Student: How does a binder grip a site where oily aromatic rings lie among charged and polar side chains?

The target is the putative transcriptional regulator YobU from Thermaceae: MDKPVRTRESGFFVAGYEVRTSLALEQNPQTAKIPALWEKIERGELELLIPKRLAKGKPFGVYYNYAPEGSFSVLLGYQVMGQDDVPPGLSGLNVPGGWYLMFTAQGASPARVAQTWQHIRTYFAQSGAPQRAYTFDYEVYENSQRVSIFVAVR

The starting minibinder is: GMSRKELRKKARKLLKELMKESGEEDDKELKKFAKQLEEGISKKDAEKLLKKIQKKIMEFIDPATIFGDPKEKKIILILAEMIEVLKKLIAQ

The two are predicted to dock like this:
């Protein structure tokens, strides 16, 4: 597995569907919320709601509002210019600029992305690894063969 | 709700199960907390344990939990229940 790239990222704004969930809820298919969120995206309807997509219309997955009980928010959507470009019924989110480690998933399937997150967890568990900030972490779906995963660091 | 003694007993059971599942049965700090839960734990020490458990669950936040193995799922559920029990214990 390639070493992550330390990078300073600019801030950006995303519009999309948002849910609040937790690690415990995601363990049971009857309470899990992330799979249903992805089904909305895979149906292709979100692109029709967000015509002014930046970043070549690449999808974003953003994880944020981490809480100590293991809950967090997930927004799946597209980069837009700002709040004025968020359609009714969708959420807008400002992702701050700062330092990130970038990891690359070789493939865009849920299984490939999840496998890369398992590698990320192992990487940060190593002695001498930087500390995760637990502010914002995000995925950029570059194409069917590559997802860039940005993990905020202190 | 549950009494303080019942909450301590439940928290101790969960902590010992966590130690077994995570391979931490010999961890001296966790053993000390287990003894405190059995004999009586101060609010300050219960808060220290809560923070430690919260740190452990935070390390699992990623999409891999959807595709994780059964052992990780079991550990996540133990951590979540411990947080609930410890918050109730501290609130009394």

Tutor: It must cover greasy surface without stranding polar groups away from water. All structures and binding effects here are computed, not measured. Mutations always name binder residues, and the residues they touch belong to the target.

Student: What about the loop mutations T65A, F67Y and G68L? T65 touches target L23, F67 meets P110 and A114, and G68 grazes Q118.

Tutor: They are predicted to be harmless, without gain, so the starting design remains the incumbent. The backbones of binder A65 and Y67 hydrogen-bond to Q27 and Q118 respectively, perhaps offset by packing lost elsewhere.

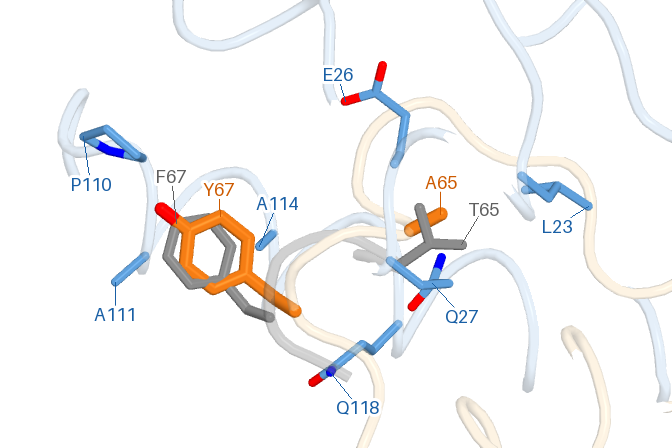
F67Y and T65A near target Q27, P110 and A114, with old side chains gray, new ones orange and target residues blue. Throughout, dashed lines are the polar contacts of just the one model drawn; only those that persist from model to model count as bonds in the text.

Student: And I57F, M58A and L77V? I57 touches target L23 and G70; M58 meets Y66, P68 and Y134; L77 meets A24 and Q27.

Tutor: This mutant is predicted to be very harmful. No reliable binding arrangement emerges, so crowding or lost packing is only a guess.

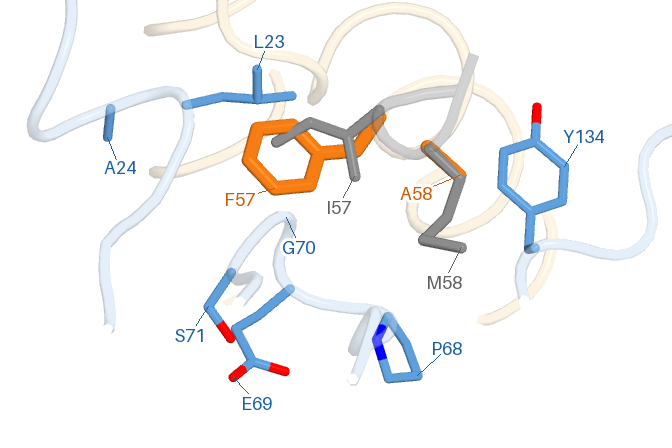
M58A and I57F beside target L23, P68 and Y134.

Student: D62T, A64L and F67Y? D62 touches target W117 and forms a salt bridge with R121, A64 meets Q118, and F67 meets P110 and A114.

Tutor: Together they are predicted to be helpful, and make the new incumbent. T62 keeps W117, Y67 keeps P110, and L64 covers P110, V113 and A114. That hydrophobic burial may outweigh the lost salt bridge.

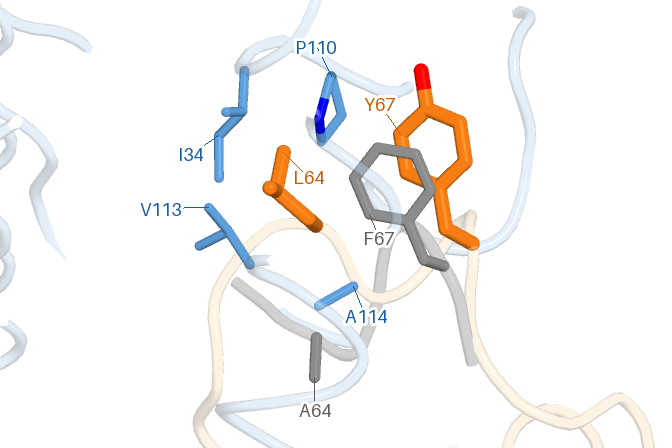
A64L and F67Y near target P110, V113 and A114.

Student: How about I57V, M58D and L64Q? I57 lies against target L23, E69 and G70, M58 against Y66 and Y134, and L64 on that hydrophobic patch.

Tutor: The prediction is severe harm, with no dependable placement. Polar replacements probably suit these greasy surfaces poorly.

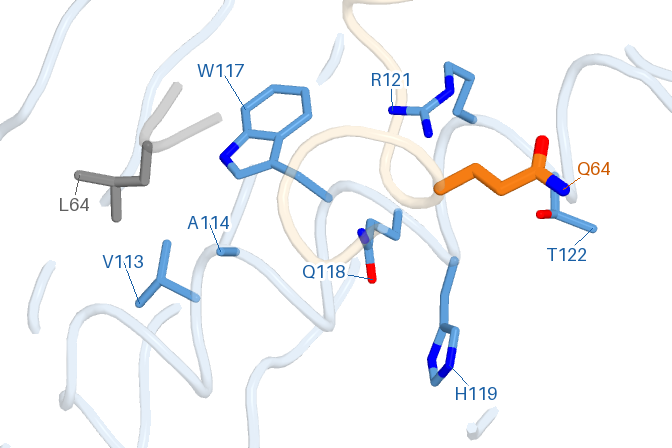
L64Q near target V113, A114 and W117.

Student: I61F alone? This loop isoleucine sits among target L23, Y66, G70 and F72.

Tutor: It is predicted to be helpful and is carried forward. Phenylalanine keeps those partners, adds S71 and Y134, and hydrogen-bonds through its backbone to R132. The larger ring likely fills this aromatic hollow better.

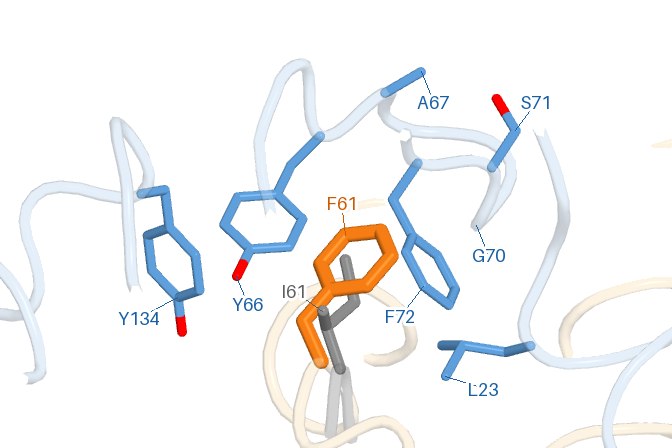
I61F among target L23, Y66, F72 and Y134.

Student: T62I, I76V and L77I? T62 touches target W117, while in helix 4, I76 meets L23 and Q27, and L77 meets A24 and Q27.

Tutor: These are predicted to be highly harmful. The binder's position becomes uncertain, leaving no contacts to explain why.

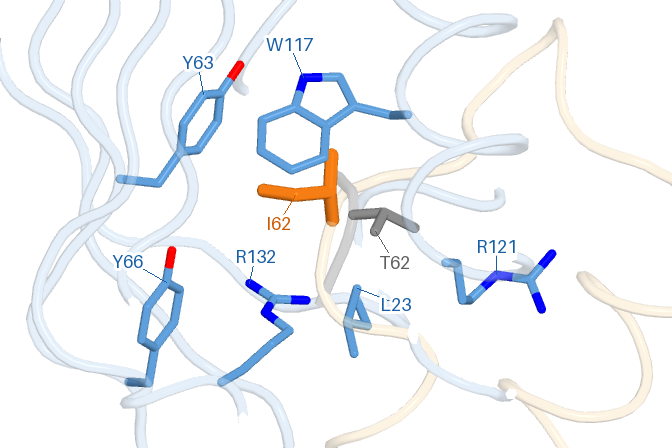
T62I near target W117 and R121.

Student: What of F60M, F61V and L77A? F60 rests on target R121, F61 in the aromatic hollow, and L77 on A24 and Q27.

Tutor: Considerable harm is predicted, and no convincing complex forms. Smaller side chains may leave too much surface uncovered.

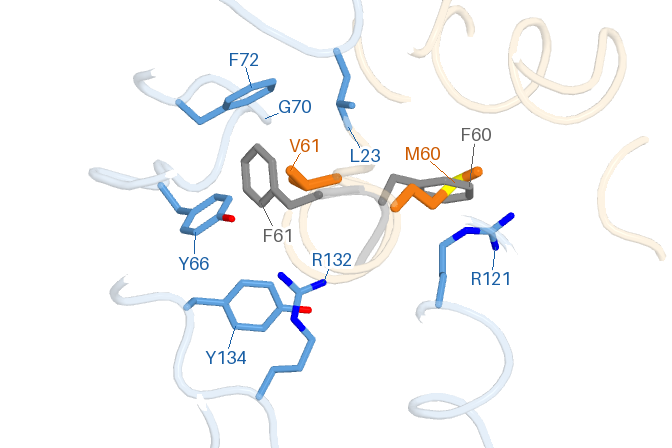
F61V and F60M near target Y66, F72 and R121.

Student: L30F, T65A and G68L? Binder L30 and G68 have no steady target partner, and T65 only brushes A114.

Tutor: The trio is predicted to be helpful and joins the incumbent. A65 nestles against E26 and Q27, L68 grazes Q118 and R121, and F30 lacks steady contact. Binder I66 gains a backbone-to-backbone hydrogen bond with E26, while F61 trades L23, G70 and S71 for W117. The loop may be reseating, though both loop mutations appeared earlier, in another background, without benefit.

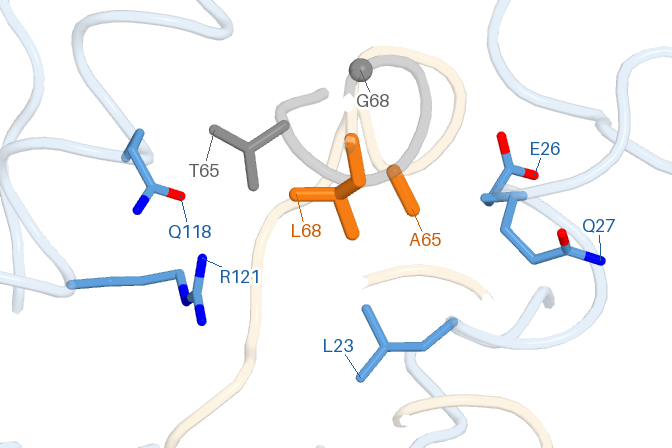
T65A and G68L near target E26, Q27 and Q118.

Student: M58R, F61Y and Y67L? M58 touches target Y66 and Y134; F61 meets Y63, Y66, F72 and W117; binder Y67 covers P110, A111 and A114.

Tutor: That combination is predicted to be very harmful, leaving no trustworthy pose. Burying charged or polar groups among the rings could be costly.

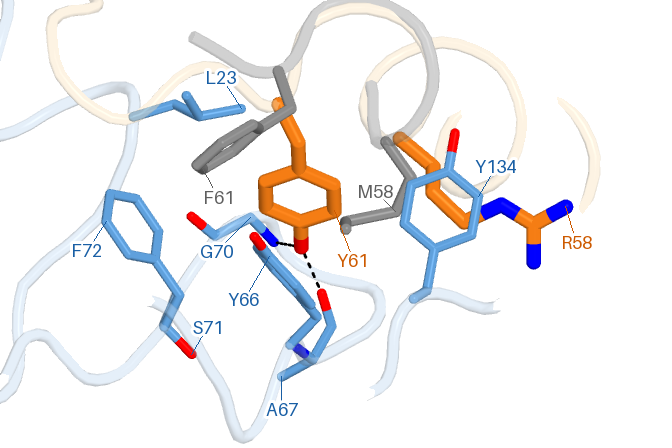
F61Y and M58R near target Y66, F72 and Y134.

Student: Then Q54V, A65G and K87L? Q54 touches target P68, A65 meets E26 and Q27, and K87 skims E69.

Tutor: A large loss is predicted, with the binding geometry unresolved. Glycine might loosen the loop, but its effect isn't isolated.

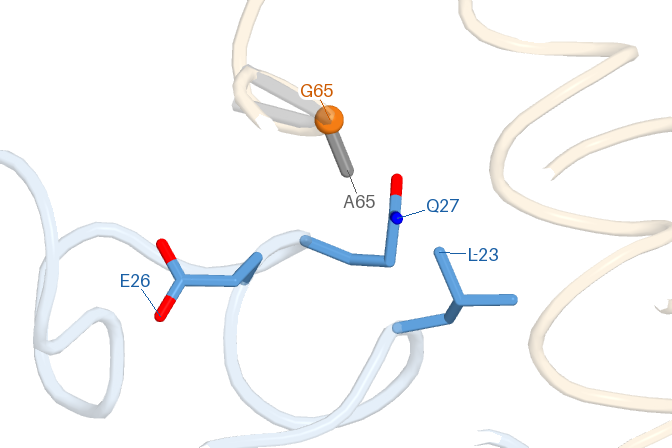
A65G beside target L23, E26 and Q27.

Student: D27K, E38K and E59S? Binder D27 and E38, in helix 2, lack steady target contacts, and E59 hardly reaches R121 and Y134.

Tutor: All three are kept, because the mutant is predicted to be helpful. Contacts are essentially unchanged and don't explain it. A more positive overall charge might contribute.

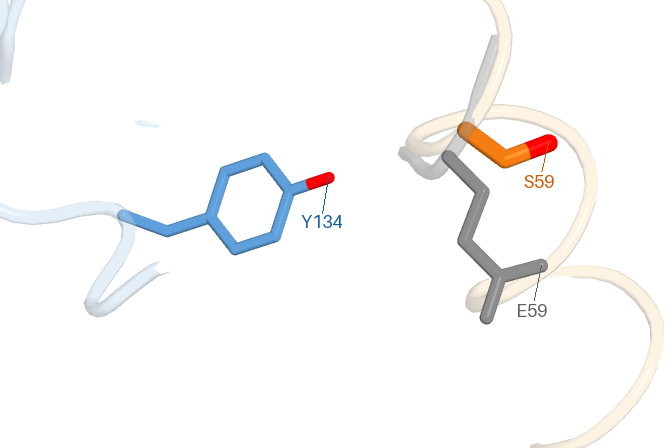
E59S beside target Y134.

Student: What about S59H, P63M and I83R? S59 brushes target R121 and Y134, P63 sits against Y63 and W117, and I83 touches E69.

Tutor: They are predicted to be strongly harmful, and the binder finds no clear seat. Losing proline's rigidity may disturb the loop.

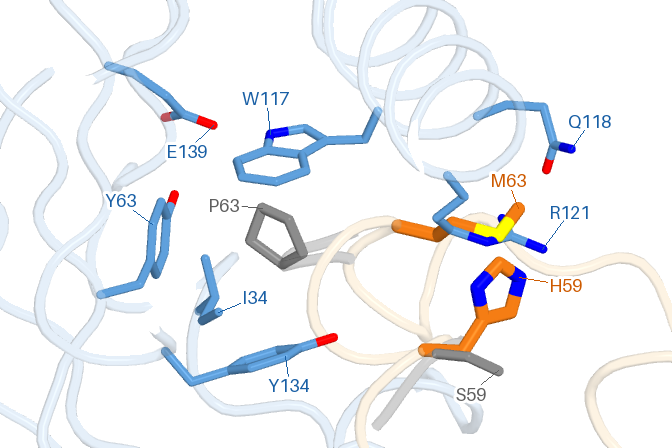
P63M and S59H near target Y63, W117 and Y134.

Student: F61Y, L64V and K73R? F61 occupies the aromatic hollow, L64 covers target P110, V113 and A114, and K73 hydrogen-bonds to Q27's backbone.

Tutor: This set is predicted to be very harmful. R73 keeps its bond, and Y61 hydrogen-bonds to the backbone of target A67, G70 and S71, but leaves Y63 and W117. V64 reaches W117 while losing P110 and V113. The new bonds may not repay the lost packing.

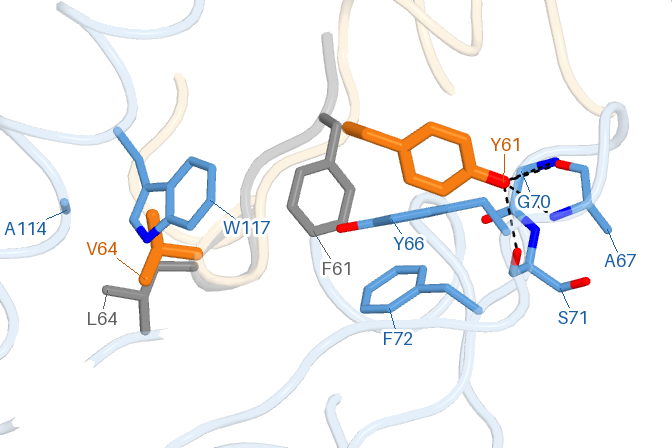
F61Y and L64V near target G70, S71, A114 and W117.

Student: And F61Y with L64M and I66Y? F61 and L64 start as before, while I66 touches target P29 and bonds to E26's backbone.

Tutor: It is predicted to be harmful, though less so. Y61 makes the same shift, M64 keeps the patch and adds W117, and binder Y66 preserves isoleucine's contacts. Suspicion falls on tyrosine's hydroxyl at 61, without proof.

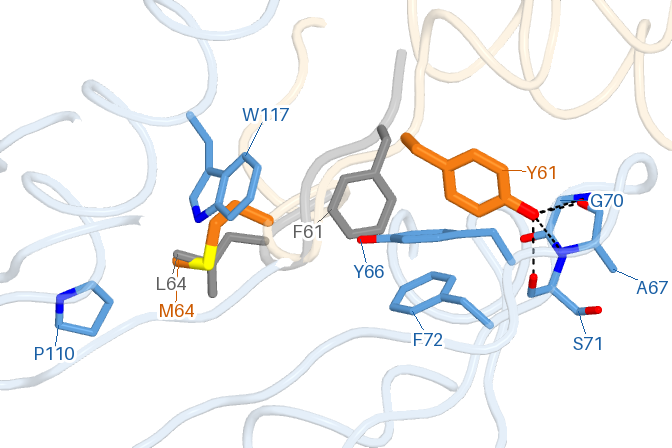
F61Y and L64M near target Y66, F72, P110 and W117.

Student: F61G by itself, at the ring touching target Y63, Y66, F72 and W117?

Tutor: That single mutation is predicted to be severely harmful. No credible pose remains, probably because glycine empties the hollow and slackens the loop.

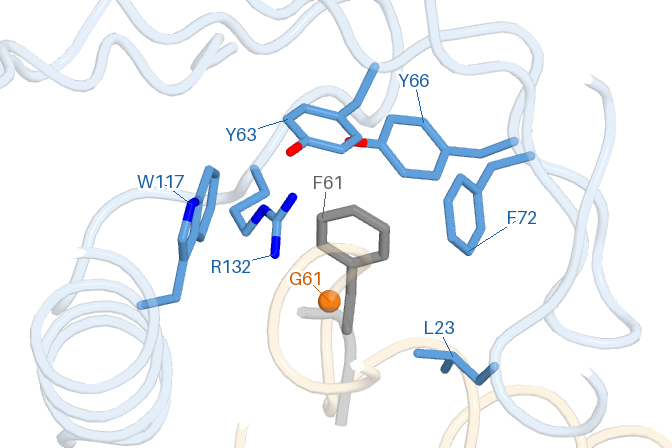
F61G among target Y63, Y66, F72 and W117.

Student: P63V, A65T and I66L? P63 meets target Y63 and W117, A65 meets E26 and Q27, and I66 meets E26 and P29.

Tutor: Substantial harm is predicted. L66 keeps its partners and T65 hydrogen-bonds to the backbone of L23, E26 and Q27, yet V63 and F61 both lose target Y63. Again, aromatic packing seems worth more than added hydrogen bonds.

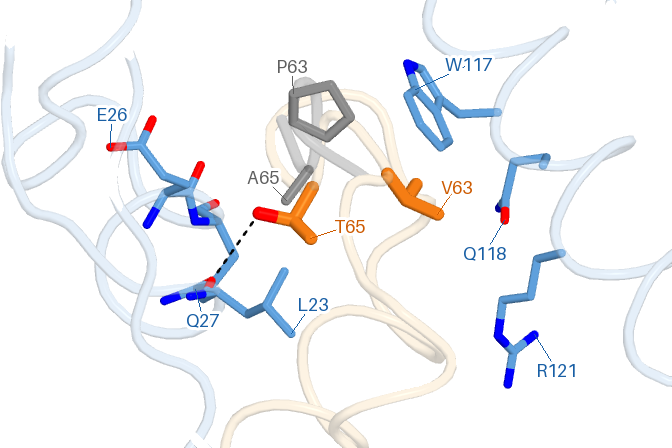
P63V and A65T near target E26, Q27 and W117.

Student: L64I, I66K and E72Y? L64 covers its hydrophobic patch, I66 holds target E26 and P29, and E72 pairs with R121's charge.

Tutor: The mutant is predicted to be highly harmful. I64 keeps the patch, but K66 loses steady contact, Y72 replaces the salt bridge with a hydrogen bond and packing, and binder K73 releases Q27. Those lost anchors probably matter.

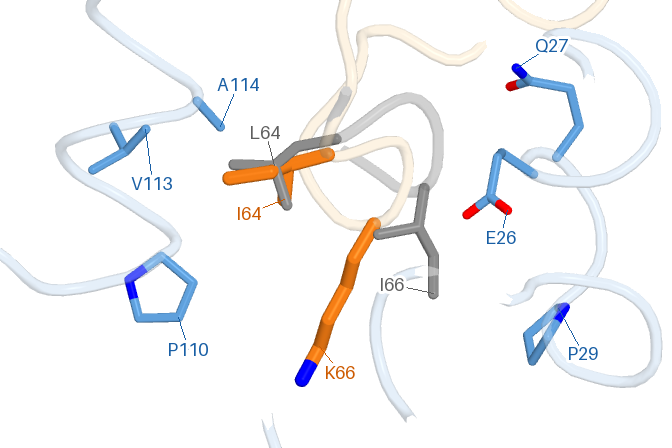
L64I and I66K near target E26, P29 and V113.

Student: Which design comes out best overall?

Tutor: The incumbent, predicted to be far better than the start, carries D27K, L30F, E38K, E59S, I61F, D62T, A64L, T65A, F67Y and G68L. Its sequence is: GMSRKELRKKARKLLKELMKESGEEDKKEFKKFAKQLKEGISKKDAEKLLKKIQKKIMSFFTPLAIYLDPKEKKIILILAEMIEVLKKLIAQ

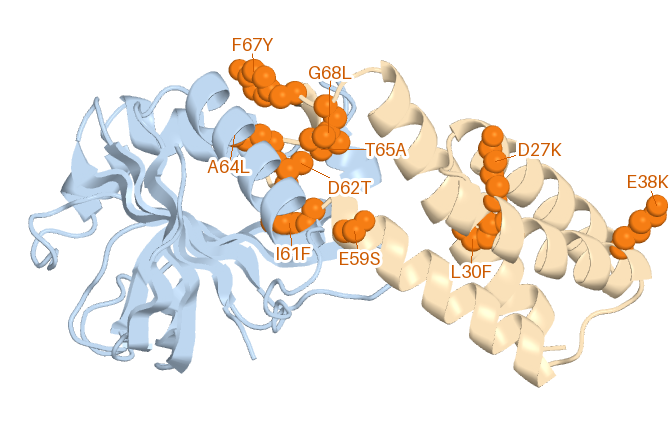
The final complex, with target pale blue, binder pale orange and mutated side chains as orange spheres.

Student: So what does this target want?

Tutor: The predictions favor a hydrophobic binder loop. The clearest evidence supports phenylalanine at 61, among target Y63, Y66, F72 and W117. Grouped mutations suggest proline at 63 against Y63 and W117, leucine at 64 on P110, V113 and A114, and alanine at 65 beside E26 and Q27. Binder I66 bonds to E26's backbone, and Y67 covers P110.

In the flanking helices, they favor keeping binder I57, M58, I76 and L77 nonpolar, with E72 paired to target R121 and K73 bonded to Q27. They argue against shrinking residue 61 and, less certainly, against tyrosine there, charge at 58, or trading hydrophobic packing for extra hydrogen bonds.